# Refining a minibinder against a Haladaptatus Roadblock/LAMTOR2 protein

The starting design is a 94-residue helical minibinder that sits against a Roadblock/LAMTOR2 domain-containing protein from Haladaptatus. All structures and effects here are predictions, with no binding measurements behind them.

Target: MNADELITELQDAVGDSLRTIAIGDADSETFSIAFMRDDIGALYSDSERQKIAHDLVLENLVEVRQEDLFEPLGDLQFTTRVFEHGINVIGWGGTRGAFIGLDPDETLIPTTIRACRTVFD

Starting design: RELIAKEMEKILKELDELVAKYGDEDGLFQEVIDKMKKAYDDLVSGKDYNPFAILAALVKLRKSDYYKNNKEMSNIFMDLFTAFIRKFMAYIAS

Predicted complex (target, then binder):
Amino acid sequence: MNADELITELQDAVGDSLRTIAIGDADSETFSIAFMRDDIGALYSDSERQKIAHDLVLENLVEVRQEDLFEPLGDLQFTTRVFEHGINVIGWGGTRGAFIGLDPDETLIPTTIRACRTVFD
Amino acid sequence: RELIAKEMEKILKELDELVAKYGDEDGLFQEVIDKMKKAYDDLVSGKDYNPFAILAALVKLRKSDYYKNNKEMSNIFMDLFTAFIRKFMAYIAS
């Protein structure tokens, strides 16, 4: 997964509705902000972002079981959470993952997933 | 809180017994267990834990031929693993 390519594809796909791109890599134990819209930087502290990253990894560890439960469906690729004021799309690829924050417009979901698939594969 | 921690310790002991019963050809089951034990010790002592290390070890284990070829052991392992992670998260929230 190339961070610059992901940023470009997502900006092309969703424009100014893109809030955040963060990339996690369990092998290097890194969590990095690849893109952050200016207004989002004021919403969370660094310590709050770290807690969110750890919770996302813990949730992924539990969700790995879904691939066992729904074996014919193959690997779990995306989890989407729709909040009143925002949308989070989380993409999984082994030890690497991407967190994508969006404005609260559900029409962005299929566009975001398609853009991510272009880069992940 | 103390009850949740005791439940996690019980799961870790059950994981040790699982490895002793079935074996662990490449040590990959043990690597995940070791990372779980480290994270448990960090959590209960109030230190920063590292869930990324658990994920890296788990992915490596699940890709291995031994894991794929030993489905009975692997299913029991994942049940215990998942239960442990859920208890871990409950401890954080308590």
């Amino acid at each position: 997964m190339n961070a610059d390519e992901l940023i470009t594809e997502l900006q092309d796909a969703v424009g100014d509705s893109l809030r955040t791109i963060a990339i996690g890599d369990a092998d290097s134990e890194t969590f990095s902000i690849a893109f952050m819209r200016d207004d989002i930087g004021a919403l969370y502290s660094d310590s709050e972002r770290q807690k969110i990253a750890h919770d996302l990894v813990l949730e992924n560890l539990v969700e790995v079981r879904q691939e066992d439960l729904f074996e014919p469906l193959g690997d779990l690729q995306f989890t989407t959470r729709v909040f009143e004021h925002g949308i989070n799309v989380i993409g999984w690829g082994g030890t690497r993952g991407a967190f994508i924050g969006l404005d609260p417009d559900e029409t962005l979901i299929p566009t975001t997933i398609r853009a991510c698939r272009t880069v992940f594969d | 809180r103390e009850l949740i921690a005791k439940e996690m310790e019980k799961i870790l002991k059950e994981l040790d017994e699982l490895v002793a019963k079935y074996g662990d050809e490449d040590g990959l089951f043990q690597e995940v267990i070791d990372k779980m034990k480290k994270a448990y010790d960090d959590l209960v002592s109030g230190k920063d834990y590292n869930p990324f290390a658990i994920l890296a070890a788990l992915v490596k284990l699940r890709k291995s031929d031994y894991y794929k070829n030993n489905k009975e052991m692997s299913n029991i392992f994942m049940d215990l693993f998942t239960a442990f992670i859920r208890k871990f998260m409950a401890y954080i929230a308590s």

The binder's third and fifth helices lie along a helical stretch of the target, from His54 to Asp68, covering its hydrophobic Val57, Leu58, Leu61 and Val62. The third helix also reaches the target's loops around Ala26 and Thr95. Binder Arg62 forms salt bridges with target Glu67 and Asp68, and binder Asp79 with target Arg65.

Each mutant is compared with the working design, the best so far, and its mutations are carried forward only if it does better.

## Asparagine 50 to tyrosine

Binder Asn50, in the loop before the third helix, hydrogen-bonds to target Glu29. With tyrosine here, the predicted grip loosens. The ring finds no lasting contact, so the mutation probably gives up a polar bond for little in return.

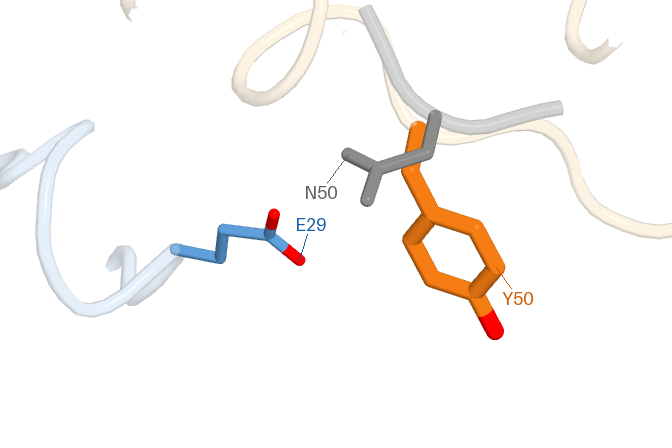
Asparagine 50 to tyrosine beside target Glu29, with the old side chain gray, the new one orange and the target blue. Throughout, dashed lines are the polar contacts of just the one model drawn; the text follows the consensus of the predictions, so the two can differ.

## Alanine 53 to serine

Binder Ala53, in the third helix, only grazes target Glu29. With serine, modelled binding moves neither up nor down. The contact stays marginal, suggesting that the hydroxyl finds no useful partner.

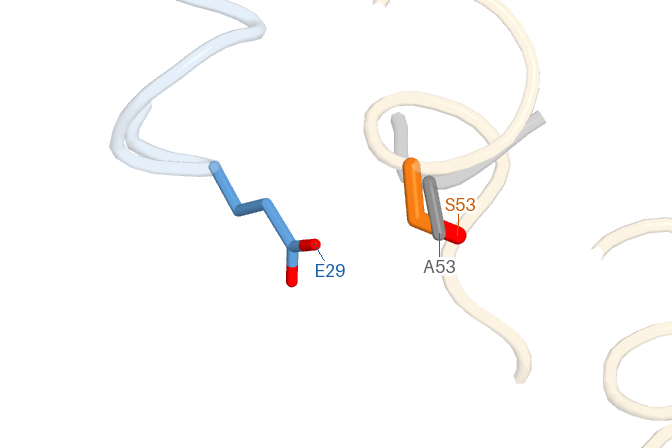
Alanine 53 to serine near target Glu29.

## Methionine 89 to lysine

Binder Met89, in the fifth helix, rests against target Leu58 and Glu59. According to the prediction, the lysine mutant binds better, and it becomes the working design. Lys89 keeps both contacts and forms salt bridges with target Asp55 and Glu59. Lysine seems suited to this boundary: its hydrocarbon stem covers the leucine while its charged tip reaches the acids.

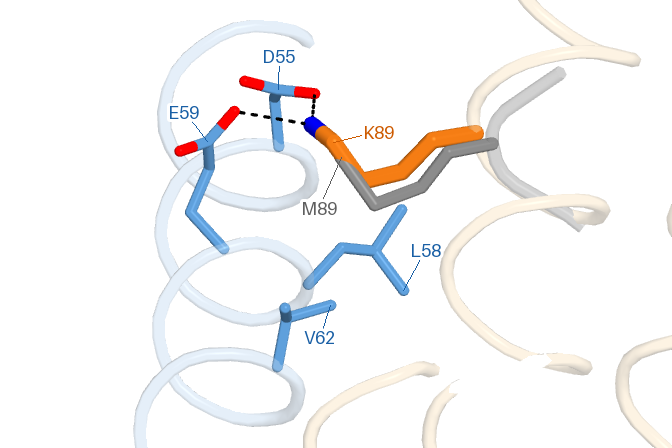
Methionine 89 to lysine with target Asp55, Leu58, Glu59 and Val62.

## Isoleucine 54 to leucine

Binder Ile54, in the third helix, leans on target Leu61. With leucine, the binder is expected to hold about as before. Leu54 meets the same residue, and nearby gains and losses may cancel.

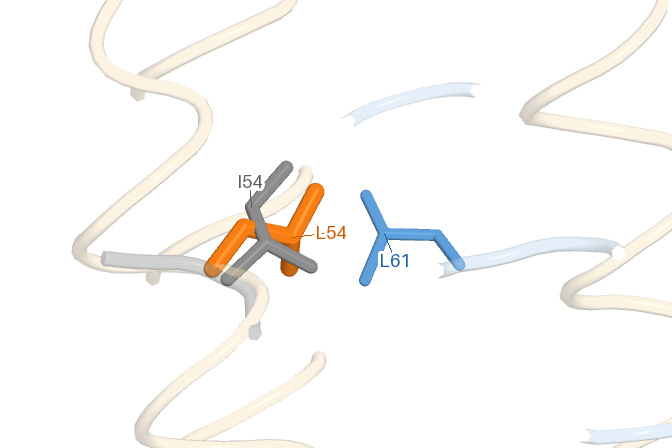
Isoleucine 54 to leucine against target Leu61.

## Leucine 58 to methionine

A turn further along, binder Leu58 touches target Val64. Methionine leaves the predicted affinity about the same. Met58 lies against target Leu61 instead, apparently exchanging one hydrophobic contact for a comparable one.

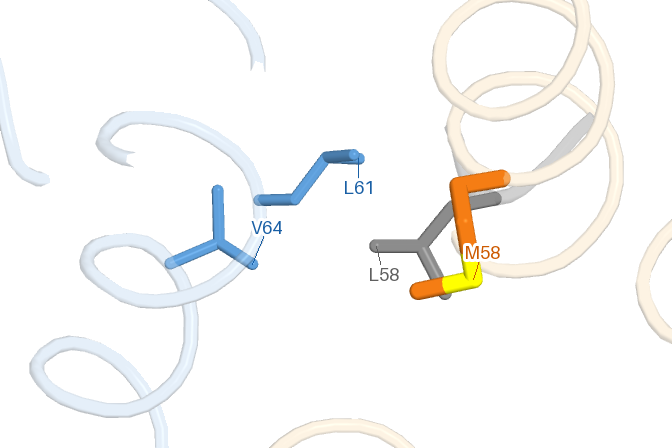
Leucine 58 to methionine with target Leu61 and Val64.

## Phenylalanine 52 to tryptophan and leucine 55 to methionine

In the third helix, binder Phe52 contacts target Ala26, Glu29, Thr30, Phe31 and Val57, while binder Leu55 contacts target Ala26, Val57, Leu61 and Trp92. Introducing tryptophan and methionine raises the computed affinity, and both enter the working design.

Trp52 keeps the old contacts, extends to target Gly24, Asp25 and Trp92, and hydrogen-bonds to the backbone of target Glu29. Met55 trades target Ala26 for Thr95. A broader ring with a hydrogen-bond donor and a flexible neighbor plausibly fill this site better, though neither can be credited alone.

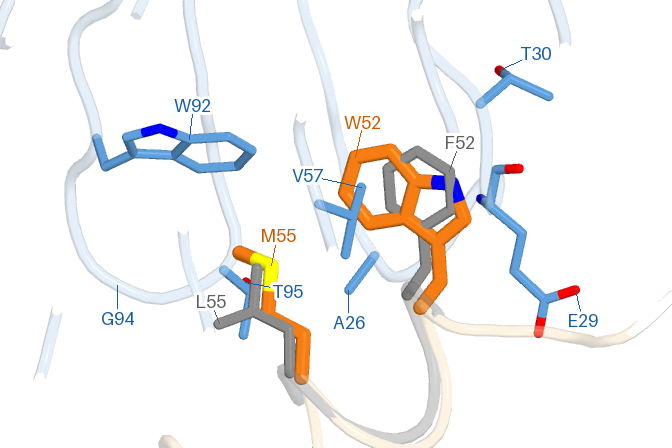
Phenylalanine 52 to tryptophan and leucine 55 to methionine among target Ala26, Glu29, Thr30, Val57, Trp92, Gly94 and Thr95.

## Methionine 78 to phenylalanine

Binder Met78, in the fifth helix, lies against target Arg65. With phenylalanine, the modelled grip loosens greatly. The ring adds contact with target Val64, but a backbone hydrogen bond between binder Asn75 and target Arg65 disappears. A rigid ring may disturb a fit that flexible methionine allows.

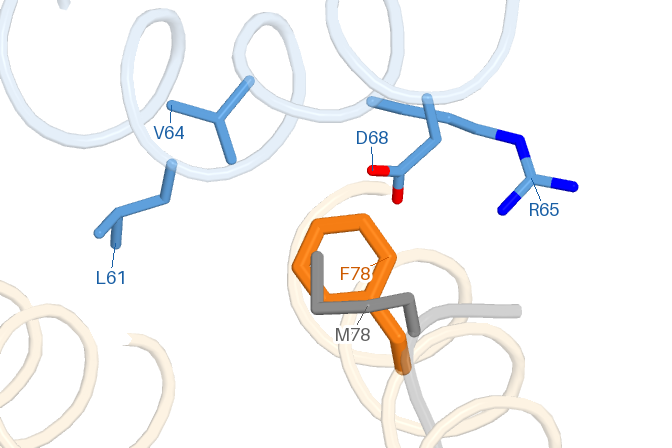
Methionine 78 to phenylalanine with target Leu61, Val64, Arg65 and Asp68.

## Methionine 78 to tryptophan and isoleucine 92 to valine

Binder Met78 rests on target Arg65, and Ile92, near the end of the same helix, brushes target Leu58. With tryptophan and valine, predicted binding falls sharply. Trp78 spreads onto target Val62 and Val64, Val92 makes no consistent contact, and the distant binder Trp52 loses its backbone hydrogen bond. Bulk at 78 may shift the binder, although the valine could also contribute.

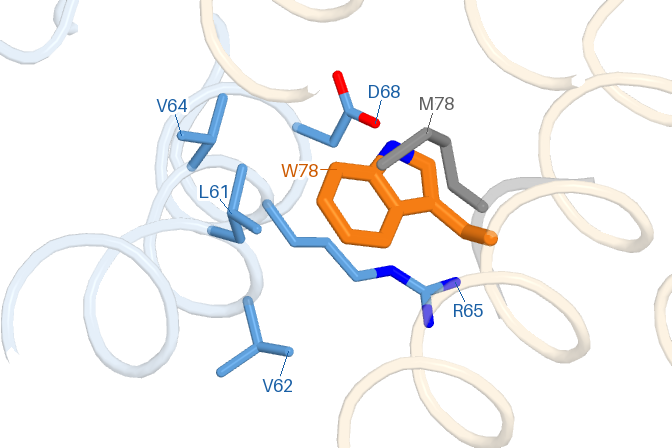
Methionine 78 to tryptophan with target Leu61, Val62, Val64, Arg65 and Asp68.

## Aspartate 48 to asparagine

Binder Asp48, in a loop, hydrogen-bonds to target Gln50. The asparagine mutant is predicted to bind much like the working design. Asn48 only skims target Gln50 and His54, so the original bond probably contributes little.

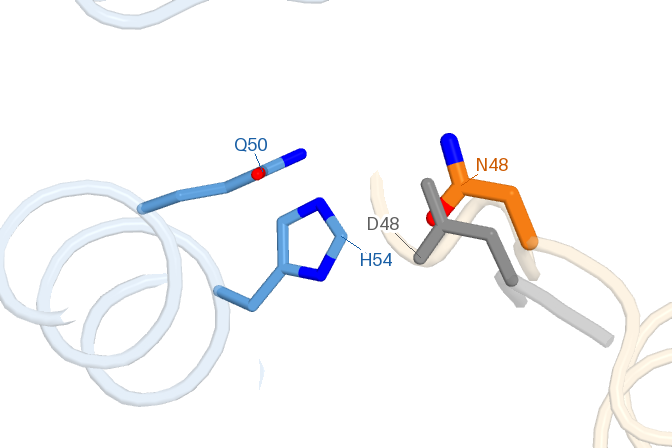
Aspartate 48 to asparagine near target Gln50 and His54.

## Tryptophan 52 to phenylalanine and methionine 55 to glutamine

Binder Trp52 spans the site from target Gly24 to Trp92, while binder Met55 touches target Val57, Leu61, Trp92 and Thr95. With phenylalanine and glutamine, the binder is expected to bind less avidly. Phe52 covers less surface and lacks the backbone hydrogen bond, and Gln55 puts a polar amide among hydrophobic side chains. Either could be responsible.

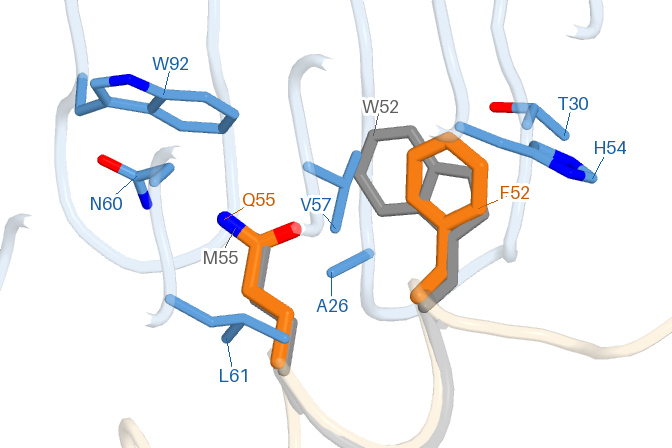
Tryptophan 52 to phenylalanine and methionine 55 to glutamine among target Ala26, Thr30, His54, Val57, Asn60, Leu61 and Trp92.

## Lysine 89 to tyrosine

Binder Lys89 pairs with target Asp55 and Glu59 and covers target Leu58. With tyrosine, computed affinity is far worse. The ring touches target Asp55 and Leu58, but the salt bridges vanish, along with several hydrogen bonds elsewhere. As with methionine, an uncharged residue seems to serve this acidic spot less well.

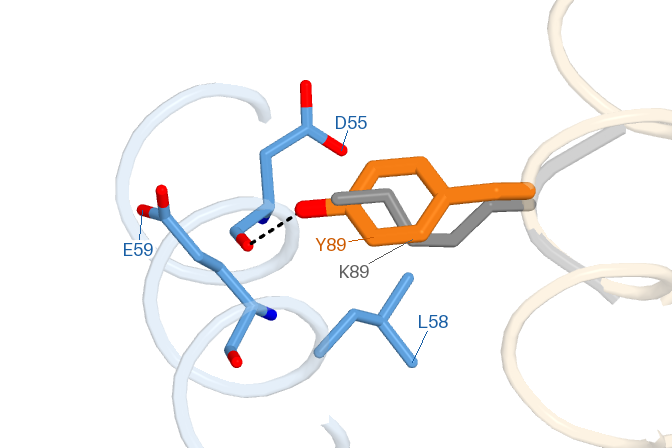
Lysine 89 to tyrosine with target Asp55, Leu58 and Glu59.

## Methionine 55 to glutamine and asparagine 75 to aspartate

Binder Met55 sits among target Val57, Leu61, Trp92 and Thr95, and binder Asn75, in the fifth helix, hydrogen-bonds to target Arg65. Introducing glutamine and aspartate lowers the predicted affinity. Gln55 bonds to the backbone of target Gly94 and Asp75 forms a salt bridge with target Arg65, but binder Trp52 and Arg62 lose their bonds to the target backbone. Burying glutamine may be costly, though its effect is not isolated.

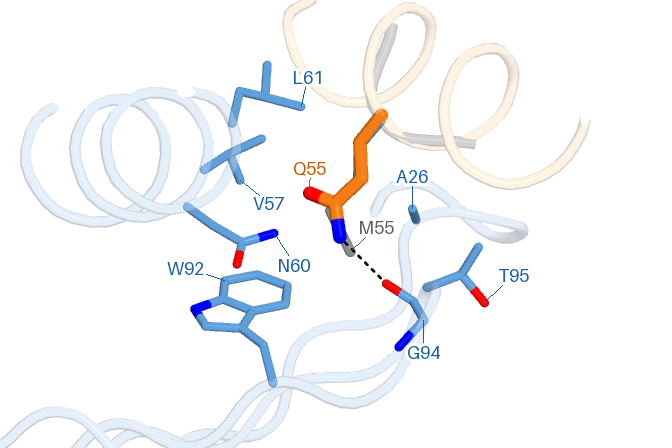
Methionine 55 to glutamine among target Ala26, Val57, Asn60, Leu61, Trp92, Gly94 and Thr95.

## Leucine 58 to tyrosine

Binder Leu58 now only lightly touches target Leu61 and Val64. With tyrosine, the predicted grip is much looser. The ring settles against target Val64, while binder Arg62 loses its backbone hydrogen bond there and its salt bridge with target Asp68. A space that accepts leucine or methionine may be too tight for a ring.

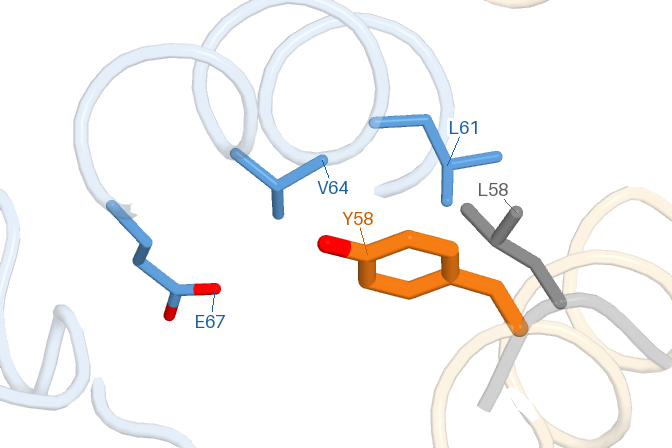
Leucine 58 to tyrosine with target Leu61, Val64 and Glu67.

## Tryptophan 52 to serine

Binder Trp52 covers the target's surface around Ala26, Phe31, Val57 and Trp92 and bonds to the backbone of target Glu29. With serine, modelled binding declines. Ser52 reaches only target Glu29 and Thr30, probably leaving the hydrophobic site underfilled.

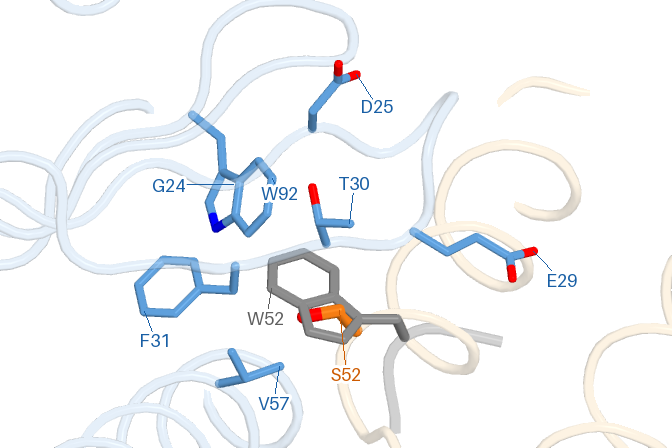
Tryptophan 52 to serine with target Gly24, Asp25, Glu29, Thr30, Phe31, Val57 and Trp92.

## Aspartate 48 to serine and methionine 78 to phenylalanine

Binder Asp48 bonds to target Gln50, and binder Met78 rests on target Arg65. The serine and phenylalanine mutant is predicted to bind worse. Ser48 merely brushes target His54, and with Phe78, binder Asn75 again loses its backbone bond to target Arg65. Phenylalanine is the likely cause, since it was unfavorable alone, but the contacts do not explain why this drop is smaller.

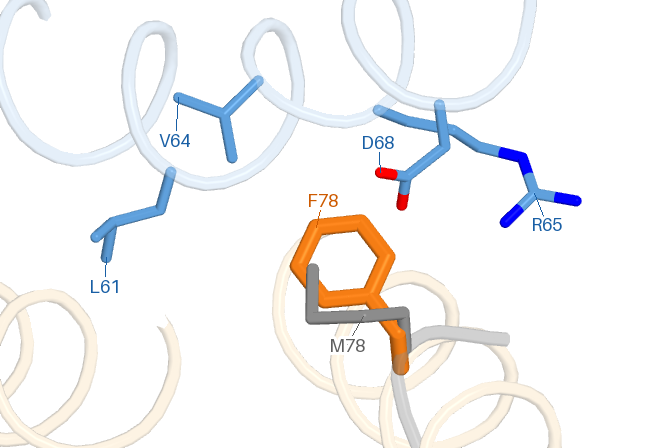
Methionine 78 to phenylalanine beside target Leu61, Val64, Arg65 and Asp68.

## Alanine 56 to arginine

Binder Ala56, in the third helix, makes only glancing contact with target Ala26 and Thr95. With arginine, the binder is expected to bind more avidly, and this becomes the working design. Arg56 lies along target Ala26, hydrogen-bonds to its backbone and forms a salt bridge with target Glu29. Its length and charge likely let it use an acidic rim beyond alanine's reach.

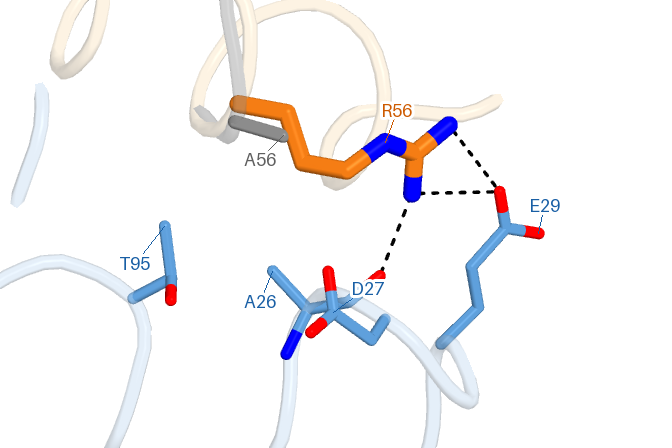
Alanine 56 to arginine with target Ala26, Asp27, Glu29 and Thr95.

## Methionine 55 to tyrosine

Binder Met55 now contacts target Val57, Asn60, Leu61 and Trp92. With tyrosine, predicted affinity worsens. Tyr55 gains target Ala26 and a backbone bond to target Gly94, but leaves Val57 and Asn60, and binder Val59 loses contact with target Gly94 and Thr95. The new bond apparently cannot repay the disturbed packing.

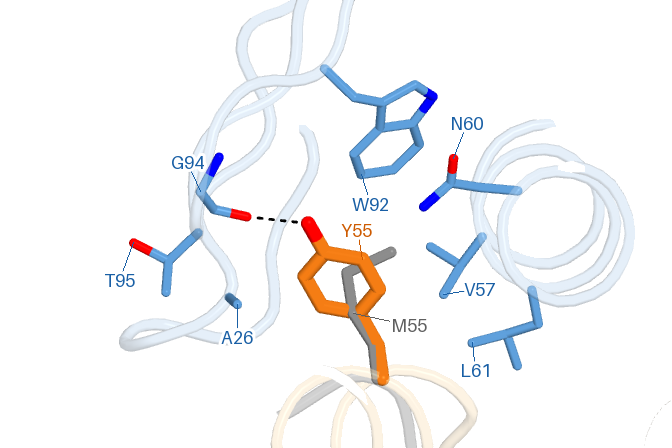
Methionine 55 to tyrosine among target Ala26, Val57, Asn60, Leu61, Trp92, Gly94 and Thr95.

## The resulting design

The best design carries phenylalanine 52 to tryptophan, leucine 55 to methionine, alanine 56 to arginine and methionine 89 to lysine. It is predicted to bind far better than the start, with a confidently modelled interface.

Final design: RELIAKEMEKILKELDELVAKYGDEDGLFQEVIDKMKKAYDDLVSGKDYNPWAIMRALVKLRKSDYYKNNKEMSNIFMDLFTAFIRKFKAYIAS

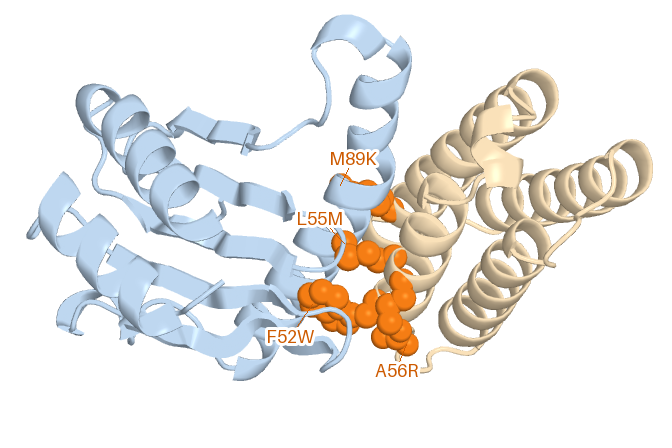
The final complex, with the target pale blue, the binder pale orange and side chains that differ from the start as orange spheres.

## What this target wants from a binder

The predictions favor a hydrophobic center, with binder Pro51, Ile54, Phe81, Ile85 and Phe88 covering the target's Val57, Leu58, Leu61 and Val62. Beside it, they favor tryptophan at binder position 52, for broad contact and a backbone hydrogen bond, paired with flexible, nonpolar methionine at 55. At the edges they favor long, positive side chains: Arg56 facing target Glu29, and Lys89 facing target Asp55 and Glu59. The salt bridges of binder Arg62 and Asp79 remain, as does the hydrogen bond from binder Asn50.

The predictions disfavor the aromatic replacements tried at binder positions 50, 55, 58, 78 and 89, serine at 52 and, less certainly, glutamine at 55. Conservative changes at 48, 53, 54 and 58 make little difference. Throughout, a new contact is worth judging alongside the neighboring contacts it displaces.